Q: The target is a DUF3576 domain-containing protein from Pseudomonadota, and the binder is a nanobody, each numbered sequentially along its chain.

Target: MNRLLRFAILGSLAVSAAACSHHKGRPEADLAASKVTTIGVNAYLWRASLDTLSFMPLLQTDSNGGVIVTDWYVNPNVPTERMKVTVTVLDQDLRADALRVAALREVNRNGAWVSAPVQAATVQKLEDIILTRARDLRRAAVAN

Starting nanobody: EVQLVESGGGLVQAGGSLRLSCVASGITSRSYQVAWYRQPPGNERDWVATIIVFMIQLADSVKGRFTVSRDNAKNTLYLQMNSLEPEDTATYYCWDYGRKIWGQGTLVTVSS

Computed backbone of the complex, before any changes:
């Protein structure tokens, strides 16, 4: 009796385990109560945020709450300035208002780090870059 | 696979201008955090400019003469070089901070 048909059934991609996300059972505090049945944050916004910030040291990546906190980034060629970024993904939809970006800037004055202003346009540009990246990632996933 | 490709180098007389391009290739690639470096003949690679979302930063030696810009639709970073001098002669490279990759370089020669 030939059993070659059994091999085709097990060949399916059960790689969902490799994509095991920590999004299951997420807190409801950041979502409307009616929307708890899926991942609490948009996966493309989450990935785009990680990709965009990948050049910075990361202190915290909480995919469950949709939060990324960087450590201080210093350009080695401009060692008197540093930047720190927090990104929060607020919603399941790929929209501009589902993304919050905050940045801190400091300058070194006589060996001490002193708070310095961050232009509002800088934060908006970072938001726009993350949104554009997220849309590119979605587009690439659909094309494949 | 992501690659960076510089172009626009060449021979130019002192006082002239060139515009260099750095194109990131790949289906999903975008290069938002990029720097320009240059390597003069027989010397180490020197930082020229950085463009990141927080700011544009230029080396003191090129401020007022060089500018950087980005065309997001073409995924291209530009280096506009004006008032070129012989000491600007170098191979110019782009560097992607996120992917930690170099381009192949484009040679700029500034003749006196």

How does this design sit?

A: Its CDR2 residues Val53 and Phe54 cover a largely hydrophobic target patch including Phe55, Met83, Leu126 and Ile129. CDR1 meets the helix bearing target Arg133, while binder Tyr37, Trp47 and Gln57 reach the target's Asn75–Val78 loop. All structures and outcomes here are computed, reflecting how good an interface looks in prediction, without experimental support. This design is our reference until a variant improves on it.

Q: What do binder mutations p.Val53Pro and p.Gln57Lys do?

A: Predicted affinity decreases sharply. Val53 touches the target helix and Gln57 hydrogen-bonds to target Asn75, but the variant cannot be placed reliably, leaving the cause open.

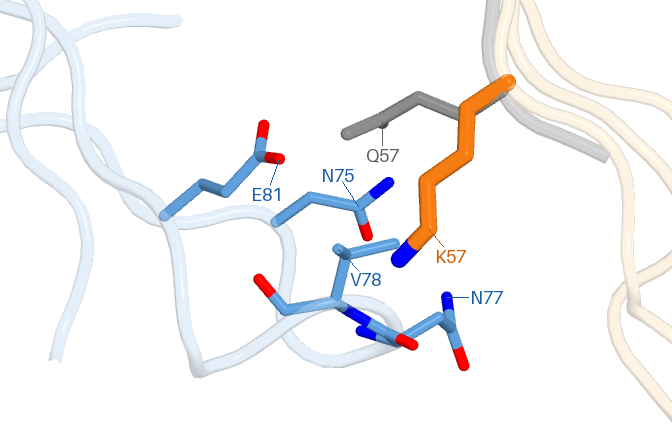
p.Gln57Lys overlaid on the reference pose, with the old side chain gray, the new orange, and target Asn75, Val78 and Glu81 blue. In every panel, a dashed line is a polar contact in that particular model; the description keeps to bonds found in a majority of the models.

Q: And p.Arg30Ile with p.Tyr32Asp?

A: This is expected to be a weaker binder. Removing Arg30's salt bridge to target Asp136 and Tyr32's contact with target Ile129 may matter, though no dependable pose shows what replaces them.

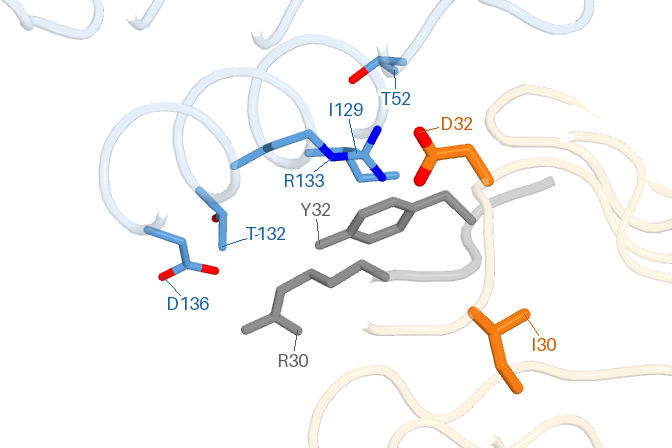
p.Tyr32Asp and p.Arg30Ile with target Ile129, Arg133 and Asp136.

Q: What about p.Val53Pro with p.Tyr97Glu?

A: Predicted affinity increases greatly, making this the reference. The pose shifts: Pro53 keeps valine's contact with target Ile129 but trades Lys125 and Leu126 for Thr52 and Phe55. Glu97 gives up tyrosine's contact with target Phe55, while binder Tyr32 gains target Asp51 and Thr52. Proline's compact, rigid ring may suit this surface, but it also appears in the much weaker predicted binder with Lys57, and neither mutation is isolated.

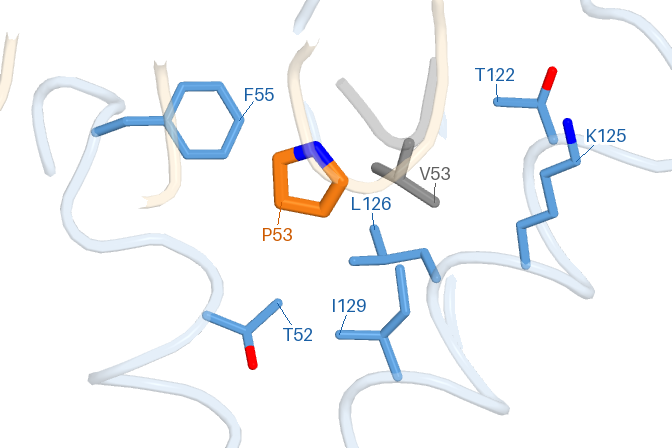
p.Val53Pro with target Thr52, Phe55, Leu126 and Ile129.

Q: How do p.Gln33Thr and p.Phe54Leu fare?

A: They are predicted to destabilize the complex severely. In a shifted pose, Leu54 retains target Met83 but loses Phe55. Thr33 only grazes that ring and, perhaps being too short, lacks glutamine's hydrogen bond to target Tyr73.

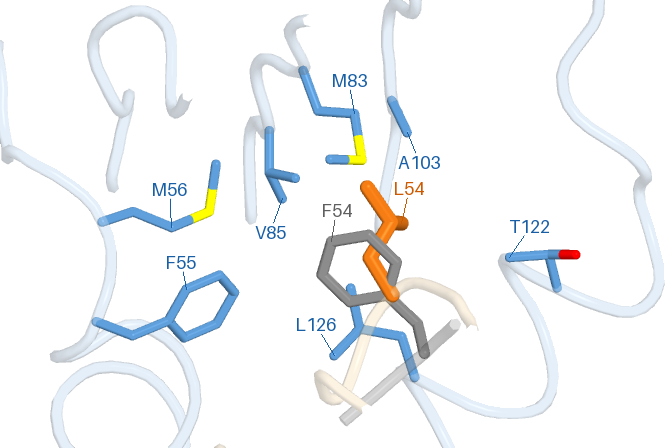
p.Phe54Leu with target Phe55, Met83, Val85 and Leu126.

Q: And p.Phe54Leu with p.Met55Phe?

A: Predicted affinity decreases. Leu54 again loses target Phe55, while the new phenylalanine keeps target Met83 and adds Arg105 and Val118. The added packing apparently does not compensate.

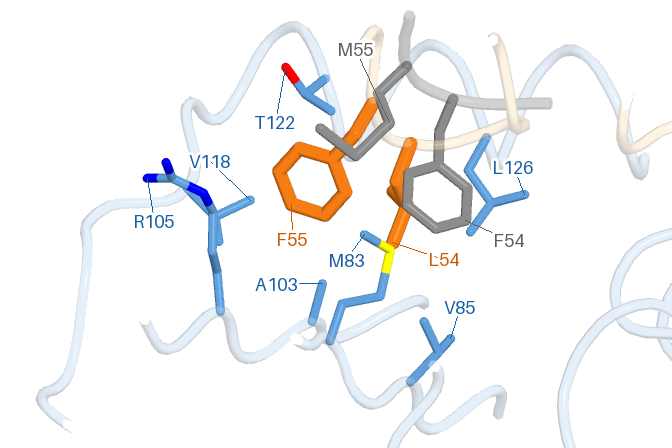
p.Phe54Leu and p.Met55Phe with target Met83, Arg105 and Val118.

Q: What follows from p.Tyr32Phe and p.Ile52Thr?

A: A much weaker binder is expected. The pose moves, and Phe32 keeps target Phe55 but loses Asp51 and Thr52. Binder Thr52 loses isoleucine's packing against target Phe55 and Tyr73, so both mutations may contribute.

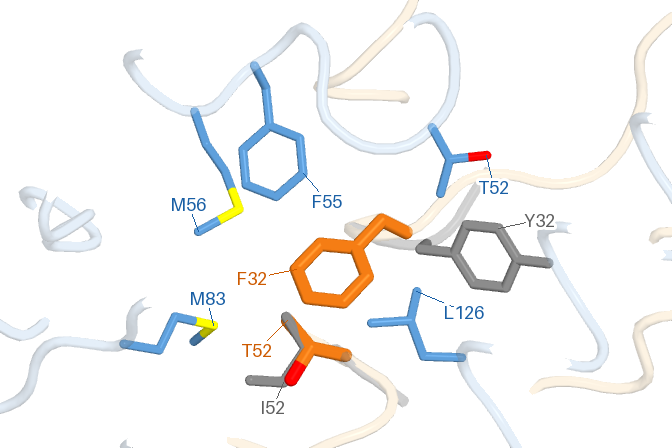
p.Tyr32Phe and p.Ile52Thr near target Thr52 and Phe55, with the old binder overlaid on the new pose.

Q: What do p.Gln33Ile and p.Gln57Lys do?

A: Predicted affinity falls steeply. Ile33 packs against target Phe55 and Tyr73, and Lys57 forms a salt bridge with target Glu81 but approaches positively charged Arg105. The glutamines' hydrogen bonds to target Tyr73 and Asn75 vanish, probably outweighing the gains.

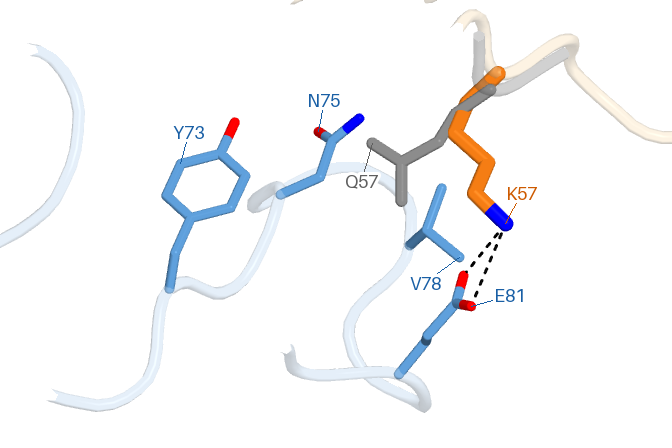
p.Gln57Lys with target Tyr73, Asn75, Val78 and Glu81.

Q: What about p.Gln33Tyr with p.Ile52Phe?

A: They are expected to reduce affinity greatly. Both original residues touch target Tyr73, and two added rings might crowd it, although no reliable pose emerges.

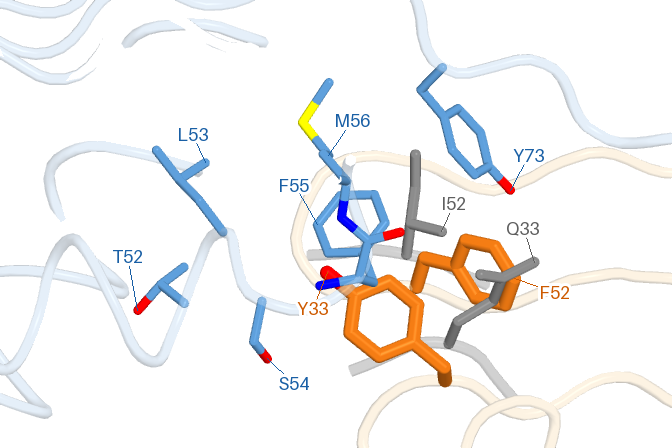
p.Gln33Tyr and p.Ile52Phe overlaid on the reference pose, near target Phe55 and Tyr73.

Q: And the combination of p.Tyr32Phe, p.Gln33Asn and p.Phe54Tyr?

A: It is predicted to destabilize the complex greatly. Its placement is uncertain, but shortening Gln33 could break the bond to target Tyr73, and Tyr54 brings a hydroxyl to a mostly nonpolar patch.

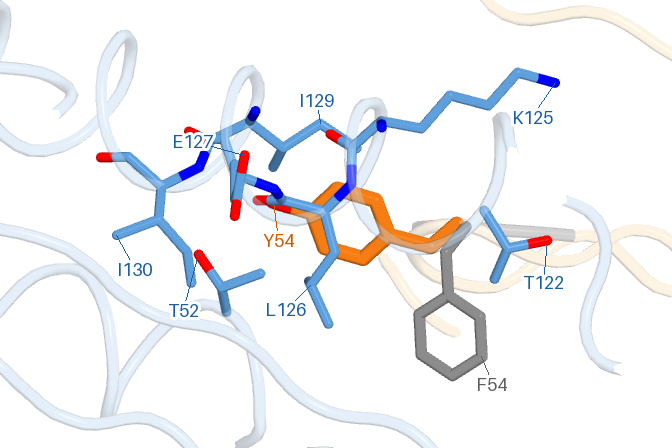
p.Phe54Tyr overlaid on the reference pose, near target Thr122 and Leu126.

Q: What of p.Ile52Asn, p.Phe54Leu and p.Gly98Arg?

A: They are expected to enhance affinity, and this becomes the reference. Leu54 keeps target Phe55 and Met83, exchanging Thr122 and Leu126 for Met56 and Val85. Asn52 retains packing with target Phe55, and Arg98 brushes target Ser54 where glycine has no steady contact. Leu54 also appears in two variants predicted to be weaker, so its value seems to depend on its neighbors.

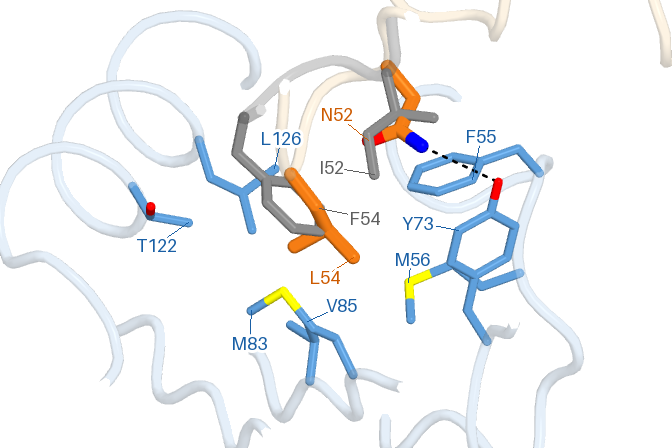
p.Phe54Leu and p.Ile52Asn with target Phe55, Met56, Tyr73 and Val85.

Q: And p.Ser29Tyr, p.Leu54Gly and p.Met55Glu?

A: Predicted affinity drops sharply, with no trustworthy pose. Ser29 has no steady partner, but Leu54 and Met55 both rest against target Met83, so lost hydrophobic packing is a plausible cause.

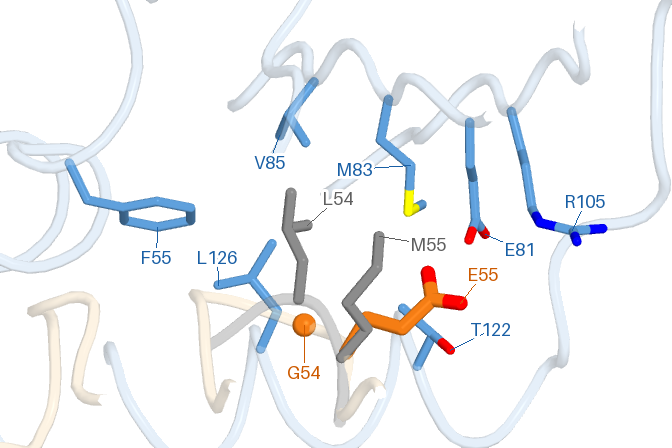
p.Leu54Gly and p.Met55Glu overlaid on the reference pose, near target Met83 and Val85.

Q: How about p.Arg30Ser with p.Gln57Lys?

A: This is expected to be a weaker binder. Ser30 loses the salt bridge to target Asp136. Lys57 pairs with target Glu81, but target Asn75 loses its hydrogen bonds to binder positions 57 and 50.

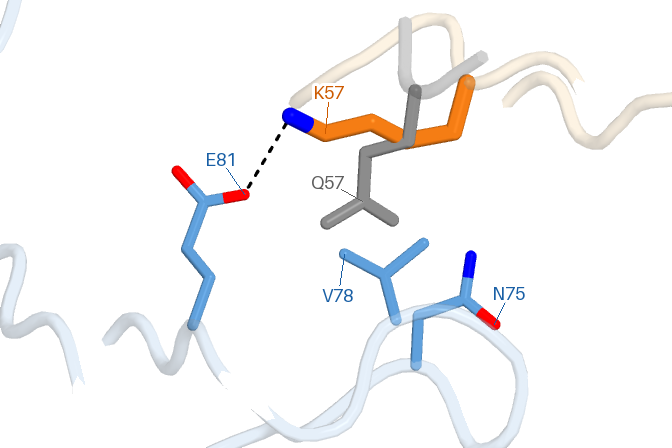
p.Gln57Lys with target Asn75, Val78 and Glu81.

Q: What do p.Gln33Val, p.Thr50Ile and p.Pro53Thr do?

A: They are expected to reduce affinity substantially. No convincing pose emerges, but valine and isoleucine cannot supply the original side-chain hydrogen bonds to target Tyr73 and Asn75.

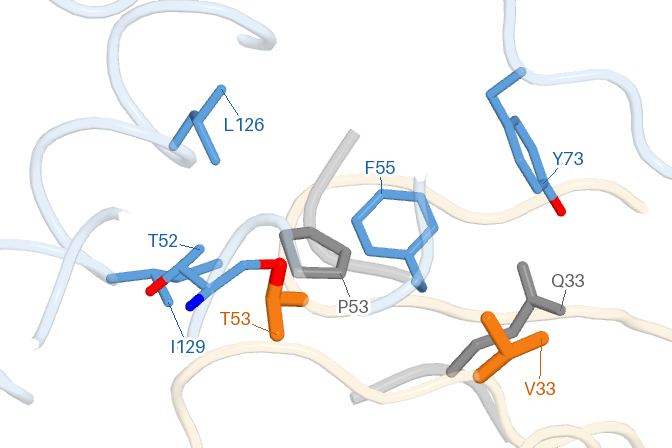
p.Pro53Thr and p.Gln33Val overlaid on the reference pose, near target Thr52, Phe55 and Tyr73.

Q: And p.Tyr32Glu with p.Val34Leu?

A: They are predicted to stabilize the complex, and both join the reference. Tyr32 by now lacks a steady partner, whereas Glu32 touches target Asp51, Thr52 and Phe55 and forms a salt bridge with Arg133. That pairing may help, though binder position 34, without steady contact before or after, could contribute indirectly.

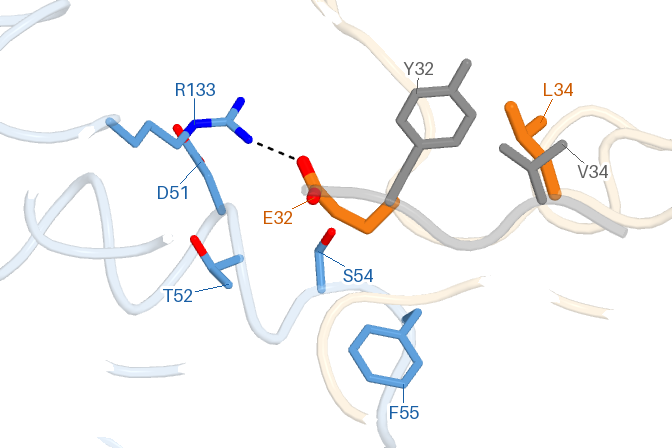
p.Tyr32Glu and p.Val34Leu with target Asp51, Thr52, Phe55 and Arg133.

Q: What about p.Pro53Leu with p.Leu54Tyr?

A: Predicted affinity decreases greatly. Both original residues lie against target Phe55, where larger replacements may not fit, but the pose is unresolved.

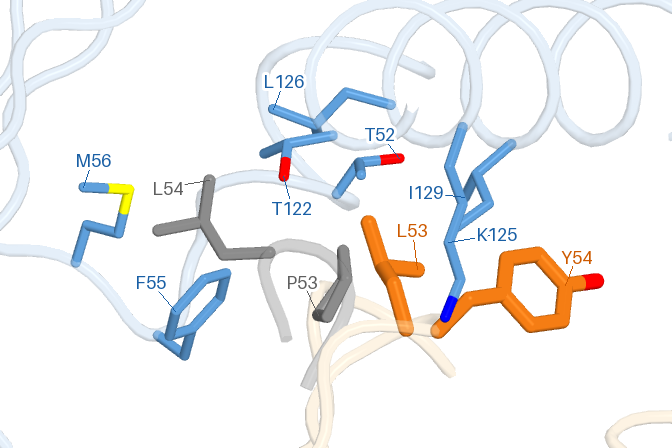
p.Leu54Tyr and p.Pro53Leu overlaid on the reference pose, near target Phe55, Met56 and Leu126.

Q: And p.Thr50Ala with p.Leu54Tyr?

A: A far weaker binder is expected, in a different pose. Ala50 loses the hydrogen bond to target Asn75, and Tyr54 leaves leucine's hydrophobic patch for target Ala120, Val123, Gln124 and Glu127.

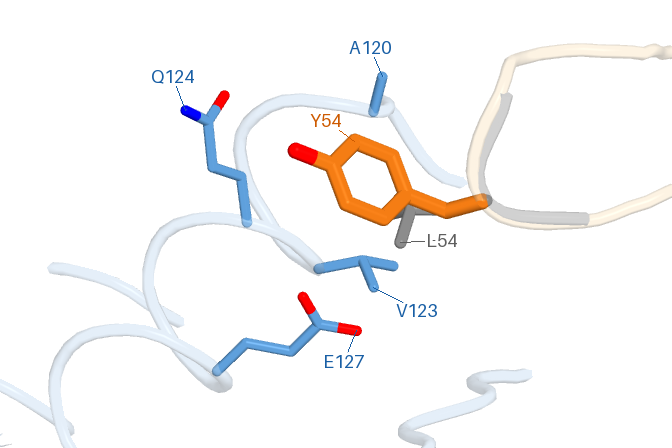
p.Leu54Tyr near target Ala120, Val123, Gln124 and Glu127, with the old binder overlaid on the new pose.

Q: How do p.Asn52Gln and p.Pro53Met fare?

A: They are predicted to destabilize the complex severely. In the reference, Asn52 hydrogen-bonds to target Tyr73 and Pro53 meets target Thr52 and Phe55. Longer, flexible replacements might spoil that fit, though no reliable pose confirms it.

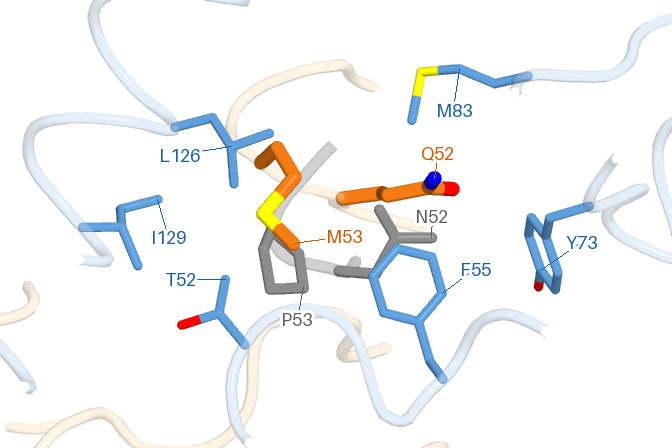
p.Pro53Met and p.Asn52Gln with target Thr52, Phe55 and Tyr73.

Q: Which design comes out best?

A: The current reference, carrying p.Tyr32Glu, p.Val34Leu, p.Ile52Asn, p.Val53Pro, p.Phe54Leu, p.Tyr97Glu and p.Gly98Arg. Its interface is confidently modelled, and it is expected to be a much stronger binder than the start.

Final nanobody: EVQLVESGGGLVQAGGSLRLSCVASGITSRSEQLAWYRQPPGNERDWVATINPLMIQLADSVKGRFTVSRDNAKNTLYLQMNSLEPEDTATYYCWDERRKIWGQGTLVTVSS

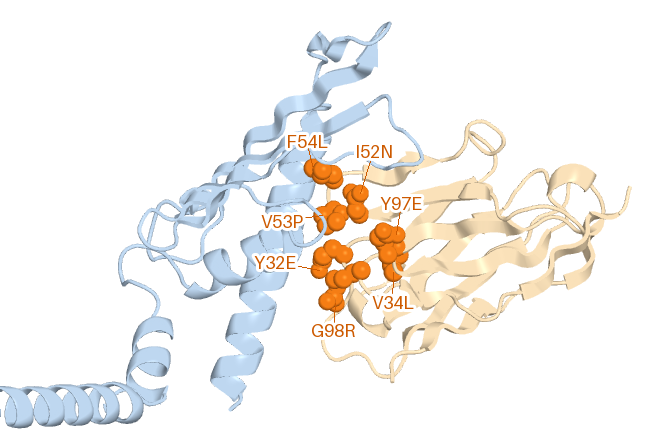
The final complex, with the target pale blue, the binder pale orange and side chains that differ from the start as orange spheres.

Q: What does this target want from a binder?

A: The predictions favor compact hydrophobic packing from binder Pro53, Leu54 and Met55 across target Phe55 and Met83. Around it they favor neutral hydrogen-bonding side chains: binder Gln33 and Asn52 for target Tyr73, and binder Thr50 and Gln57 for target Asn75. Binder Glu32 complements target Arg133, while framework aromatics Tyr37 and Trp47 meet target Asn77.

They disfavor binders that replace Gln33, put lysine at 57, or put glycine or tyrosine at 54. Since every variant combines mutations, these individual preferences remain inferences.